The target is an HTH cro/C1-type domain-containing protein from Cyanophyceae: MKTHECLDIVLTEYKDFFCARDLARISGVPEVTLSLFRNGEKNTGVKIFDKIREGLKKLSPEAYQRFIELLAEAELEPPKPDLVKLIAEAPFSVQAEVLKTIASNGVFTLLSELAQEKRLIH

The starting design is a 64-residue helical minibinder: SEEEEMIRLKLLVAEGLAREFRERGVSEKMIEEFEREVERKLGSSFEDFMDMLMEFVVLVPRNQ

Backbone model:
Amino acid sequence: MKTHECLDIVLTEYKDFFCARDLARISGVPEVTLSLFRNGEKNTGVKIFDKIREGLKKLSPEAYQRFIELLAEAELEPPKPDLVKLIAEAPFSVQAEVLKTIASNGVFTLLSELAQEKRLIH
Amino acid sequence: SEEEEMIRLKLLVAEGLAREFRERGVSEKMIEEFEREVERKLGSSFEDFMDMLMEFVVLVPRNQ
Repeated sequence: MKTHECLDIVLTEYKDFFCARDLARISGVPEVTLSLFRNGEKNTGVKIFDKIREGLKKLSPEAYQRFIELLAEAELEPPKPDLVKLIAEAPFSVQAEVLKTIASNGVFTLLSELAQEKRLIH
Repeated sequence: SEEEEMIRLKLLVAEGLAREFRERGVSEKMIEEFEREVERKLGSSFEDFMDMLMEFVVLVPRNQ
């Protein structure tokens, strides 16, 4: 789960307590910038992210705690890279070792997992 | 050579997958189509070969 998805979940869960405009005001971040970040349409720099994070903490300690819990969960479940594309850019020895591993460990199961991960971006 | 080893490994994976397809009741017609695509793609890039395998895998029911 990506950082912007964690923020979107928190703002949705806490919509009865505050809105994104409140967070933008307290964070000192333009409302448009917050909206674009929330939707994954804009990567923010570290400074802007820190402003959003600190603003959330000031606005609602409970919502901040929820956001931190979601981030911690995302760290334990790392981002889903396009593994096939990443491996395709690797040296031959890496590609060969991947194929050996697939051949030895249940070809259908491993390929199904890779195919599922690749399609989750849809 | 590295190319020969890559082809060997691609074939090893493809043979395993065809075996699992048969165990799951995949039609022989589809397995023949799979084997033709494997032969056609052996010389292709790693990404193209893996994409081809995944295209066939998603056609088989995953509910087991």

The site is a largely hydrophobic, helical stretch near the target's C-terminus. Binder helix 1 runs past target F92, L99 and A103 to V107 and F108, while helix 3 meets V84, I87, L111 and L114. Throughout, residues numbered above 64 are the target's and the rest are the binder's.

All structures here are computed, and every effect on binding is a model's judgment of the interface rather than a measurement. Each mutant is made from the template, the best design so far, and its swaps are kept only if it does better.

## Mutant 1: E2→R, V60→L

E2 rests against target F92, and V60 against F108. The mutant complex is predicted to be about as tight as the template's, so the template stays. R2 still meets F92, suggesting that charge matters little there, while L60 makes no lasting contact.

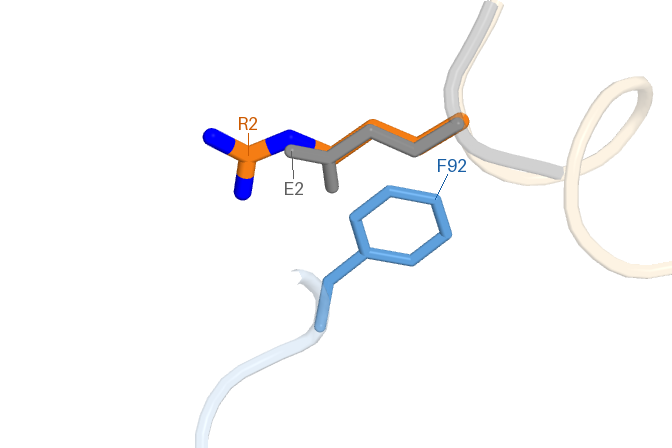
E2→R beside target F92, with the old side chain gray, the new one orange and the target blue. Here and below, any dashes link polar atoms that lie close in one sampled model; the text follows the consensus of the predictions, so the two can differ.

## Mutant 2: K10→I, M54→F

K10 only grazes target L99, whereas M54 nestles among V84, L114 and A115. Predicted binding goes down sharply, and no reliable pose emerges. A rigid ring may not fit where methionine can bend, though the swaps cannot be separated.

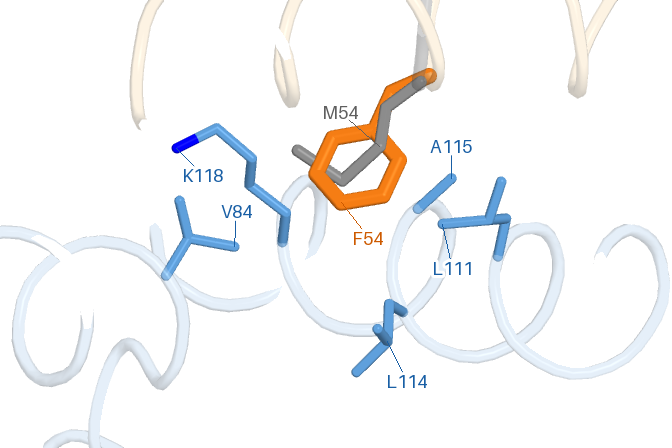
M54→F among target V84, L111, L114 and A115.

## Mutant 3: L9→V, L12→Y, E20→K, D51→Y

L9 touches target A96, L99 and K100, and L12 touches A103. E20 hydrogen-bonds to the V107 and F108 backbone, and D51 pairs with K118. Following these swaps, the binder is expected to hold far less tightly. Its placement is uncertain, but lysine cannot accept those hydrogen bonds, nor can tyrosine keep the salt bridge.

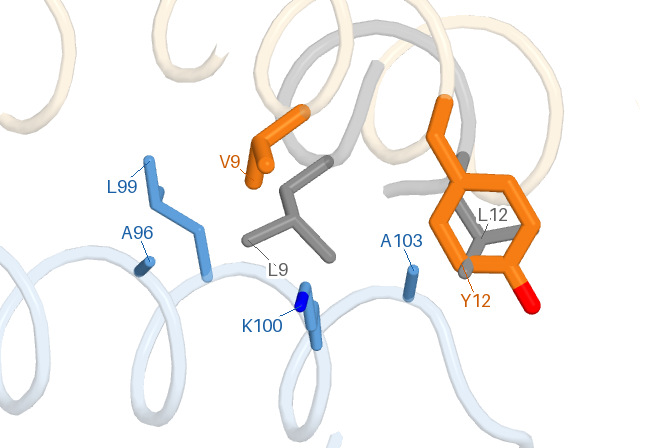
L9→V and L12→Y near target A96, L99, K100 and A103.

## Mutant 4: F46→Y, M50→I, V58→K, V60→P

F46 sits among target I87, A88, Q95 and L99. M50 meets V84, V58 brushes A115, and V60 meets F108. As a result of the swaps, modelled affinity drops. There is no dependable pose, but a buried hydroxyl or a proline disturbing helix 3 could be responsible.

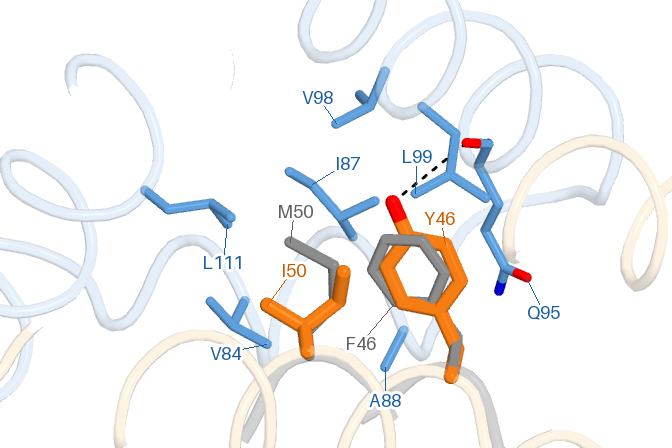
F46→Y and M50→I near target V84, I87, Q95 and L99.

## Mutant 5: E5→D, L17→F

E5 lies against target F92, and L17 against V107, F108 and L111. With these swaps, the binder is predicted to bind far less avidly. The geometry is unresolved, though phenylalanine may crowd the middle of the interface and aspartate may fall short of F92.

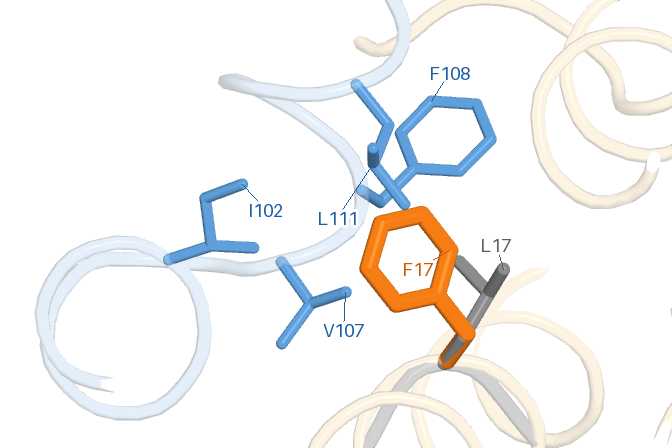
L17→F, laid onto the template's pose, near target V107, F108 and L111.

## Mutant 6: E2→I, E20→D, R24→Y, V60→L

E2 touches target F92, while E20, R24 and V60 surround F108. The computed complex is much weaker than the template's and has no clear arrangement. Aspartate keeps E20's charge but is one carbon shorter, so it may miss the target backbone. The other swaps could contribute too.

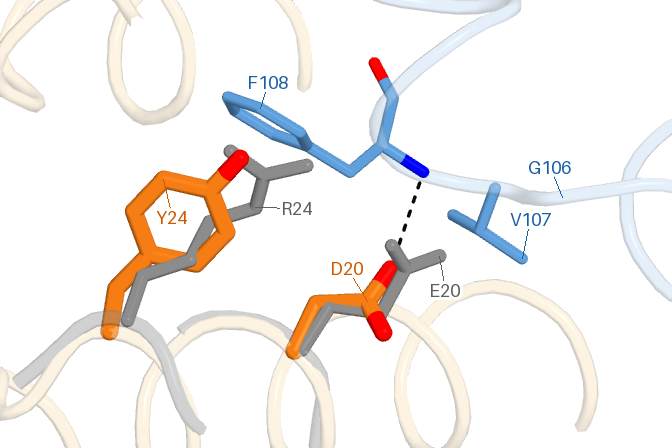
E20→D and R24→Y beside target G106, V107 and F108.

## Mutant 7: L9→S, M50→R

L9 covers target A96, L99 and K100, and M50 covers V84. Predicted binding falls steeply, leaving no trustworthy contacts to inspect. Both swaps put polar groups against greasy surface, where serine probably leaves a gap and arginine risks burying a charge.

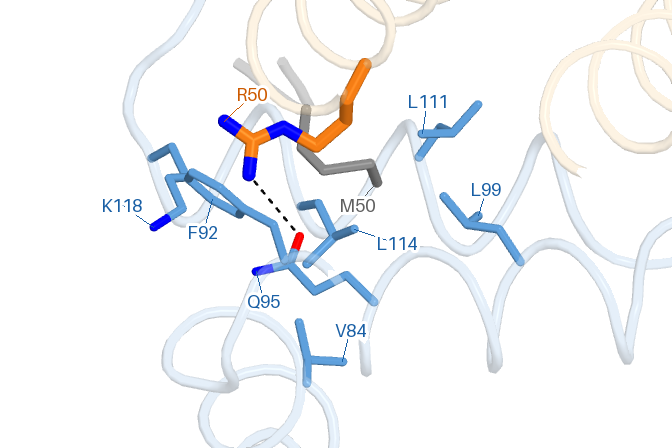
M50→R with target V84, L99, L111 and L114.

## Mutant 8: L9→I, K10→N, G16→K, P61→H

L9 contacts target A96, L99 and K100, while K10, G16 and P61 only skim L99, V107 and F108, respectively. Following these swaps, the binder is expected to hold more tightly, and all four enter the template.

I9 and N10 keep the old contacts. K16 lies against A103 and V107 and hydrogen-bonds to the A103 backbone. H61 meets F108, S112 and I121, with a hydrogen bond to S112. Nearby, V13 trades I102 and A103 for V107, E20 also leans on V107, M50 gains I102, and L17 leaves L111. The new reach at 16 and 61 plausibly explains the gain, and replacing glycine may steady helix 1, but no swap is isolated.

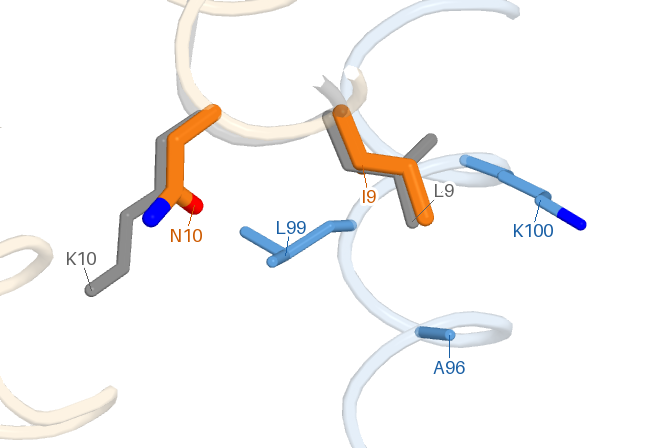
L9→I and K10→N beside target A96, L99 and K100.

## Mutant 9: V13→I, E20→L

V13 touches target L99 and V107. E20 lies along G106, V107 and F108, making its backbone hydrogen bonds. As a result of this pair, much of the predicted affinity is lost, along with any definite pose. Leucine cannot make those bonds, and isoleucine may overfill position 13.

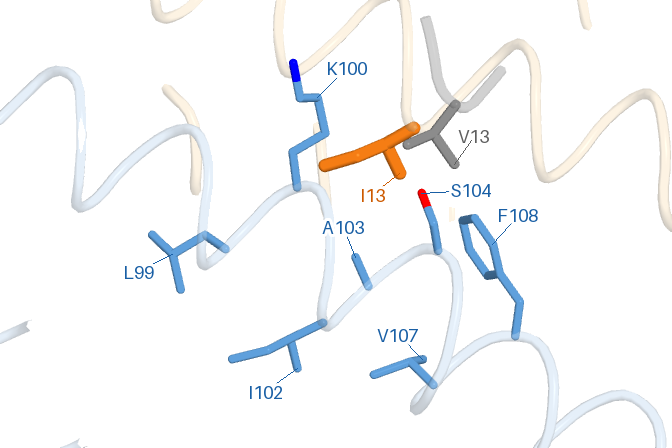
V13→I among target L99, I102, A103 and V107.

## Mutant 10: E2→D, E5→D, M54→W, V57→A

Both glutamates flank target F92. M54 now meets L111 and L114, and V57 meets F108, L111 and S112. With these swaps, the modelled binder binds far less avidly and cannot be placed reliably. Tryptophan may be too bulky, while alanine likely gives up useful packing.

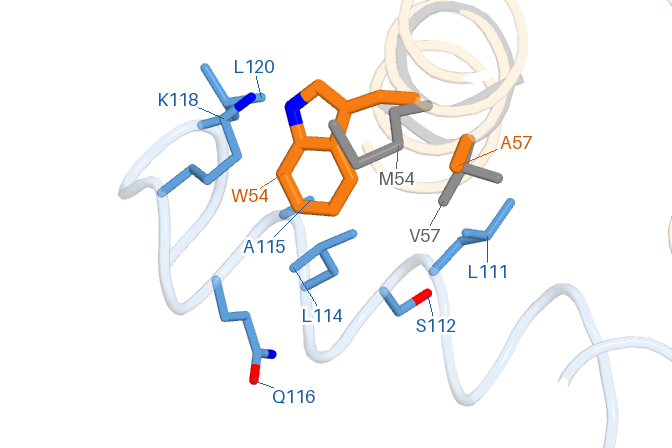
M54→W and V57→A, laid onto the template's pose, near target L111, S112 and L114.

## Mutant 11: I9→L, L17→A, E33→D, H61→E

I9 touches target A96, L99 and K100, L17 touches V107 and F108, and H61 touches F108, S112 and I121. E33, on helix 2, has no regular target partner. The mutant complex is predicted to be looser than the template's.

L9 and D33 change no contacts, A17 keeps only V107, and E61 loses I121 but still bonds to S112. Elsewhere, K16 lets go of A103's backbone and V107, V13 also loses V107, and E47 approaches the like-charged D82. These costs may outweigh a restored D51–K118 salt bridge and M50's new contact with L111.

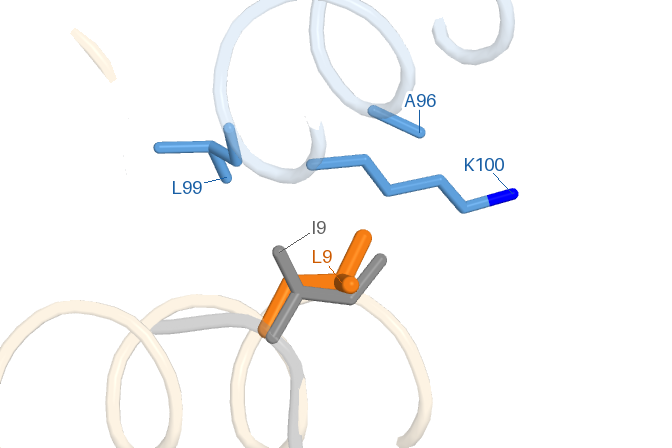
I9→L beside target A96, L99 and K100.

## Mutant 12: L17→A, M54→I

L17 rests on target V107 and F108, and M54 on L111 and L114. Predicted binding goes up, and both swaps join the template.

A17 touches only V107 and I54 keeps methionine's partners, so the contacts do not explain the gain. More compact side chains may let the helices seat better. L17→A also appears in the weaker mutant 11, so the accompanying swaps evidently matter.

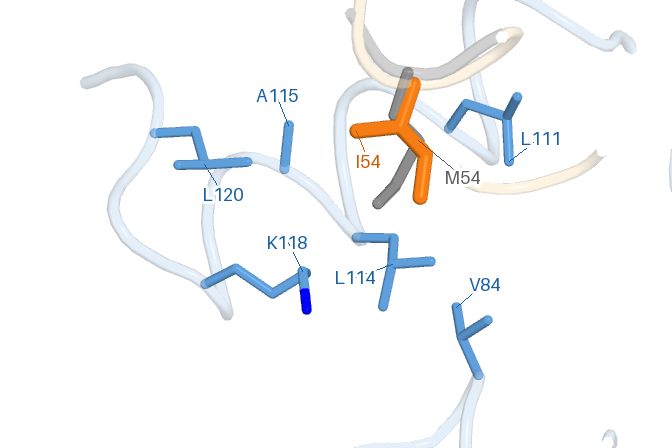
M54→I among target V84, L111, L114 and A115.

## Mutant 13: K16→T, E20→V, F46→Y, M50→F

K16 and E20 hydrogen-bond to the target backbone, F46 sits by I87 and L99, and M50 spans V84 and I102. Following these swaps, the binder is expected to hold much less tightly. No convincing pose remains, perhaps because the short, branched residues cannot maintain those bonds and the aromatics crowd helix 3's contact face.

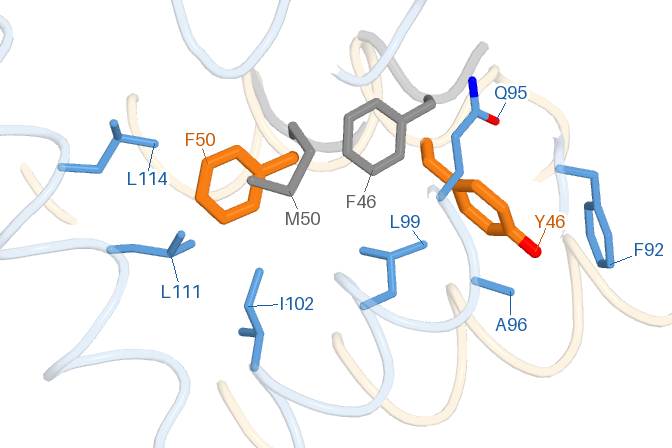
F46→Y and M50→F, laid onto the template's pose, near target Q95, L99 and I102.

## Mutant 14: K16→Y, E20→L, R24→E, H61→V

K16 bonds to target A103, E20 to V107 and F108, and H61 to S112, while R24 leans on F108. As a result of the swaps, computed affinity suffers a large loss. The new contacts are uncertain, but removing these hydrogen-bonding side chains together is a plausible cause.

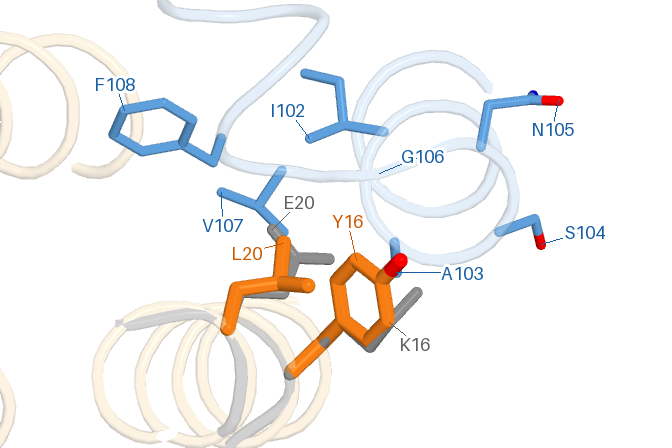
K16→Y and E20→L, laid onto the template's pose, near target A103, V107 and F108.

## Mutant 15: E5→I, F46→G, V58→L, H61→A

E5 meets target F92, and F46 meets I87, A88, Q95 and L99. V58 now reaches L120 and I121, and H61 bonds to S112. With these swaps, the binder is predicted to bind far less avidly, in no settled orientation. Glycine probably leaves a cavity and loosens helix 3, and alanine cannot keep the S112 bond.

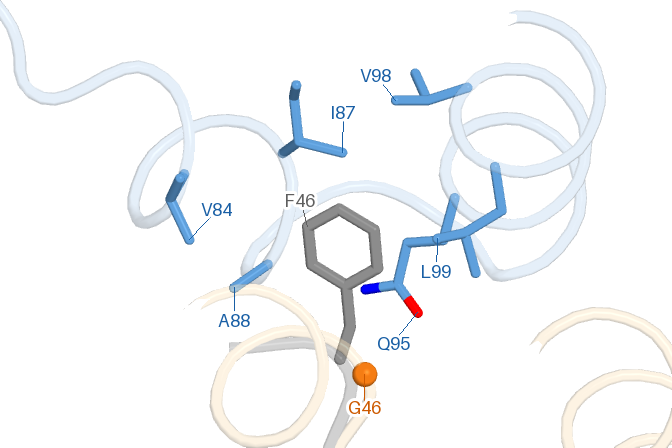
F46→G, laid onto the template's pose, among target I87, A88, Q95 and L99.

## Mutant 16: E2→D, R24→N, F46→Y, L53→K

E2 touches target F92, R24 touches F108, F46 sits by I87 and L99, and L53 covers L111. The modelled complex is far weaker than the template's, and its geometry is unclear. A charge against L111 and a hydroxyl at 46 could both be costly to bury.

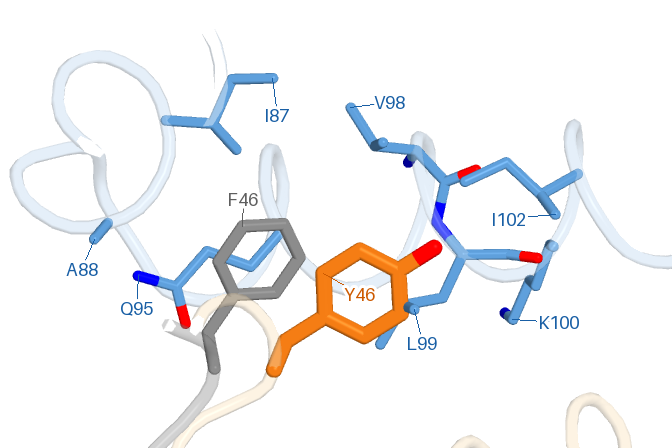
F46→Y, laid onto the template's pose, among target I87, A88, Q95 and L99.

## What the target wants

The best design is mutant 12, which carries L9→I, K10→N, G16→K, L17→A, M54→I and P61→H. It has a confidently modelled interface and is predicted to bind far better than the start: SEEEEMIRINLLVAEKAAREFRERGVSEKMIEEFEREVERKLGSSFEDFMDMLIEFVVLVHRNQ

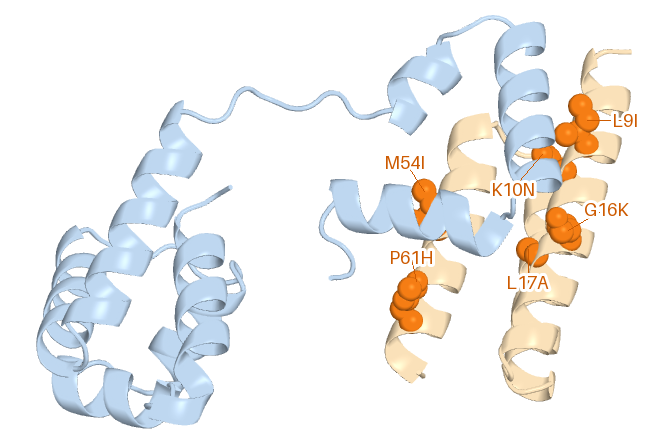
The final complex, with the target pale blue, the binder pale orange and side chains changed from the start as orange spheres.

Because the swaps always come in groups, preferences at single positions are inferences. The predictions favor a hydrophobic face, with binder M6, I9 and V13 along target L99, F46 beside I87, M50 against V84 and I102, and L53, I54 and V57 around L111. Fit seems to matter more than bulk, since alanine at 17 with isoleucine at 54 does well, whereas every mutant with an aromatic at either position does badly.

Around that face, the predictions favor polar side chains long enough to hydrogen-bond: K16 to the A103 backbone, E20 to the V107 and F108 backbone, and H61 to S112. They argue against replacing E20 or F46, as every mutant that does so fares worse, and against putting polar or charged residues at 9, 50 or 53.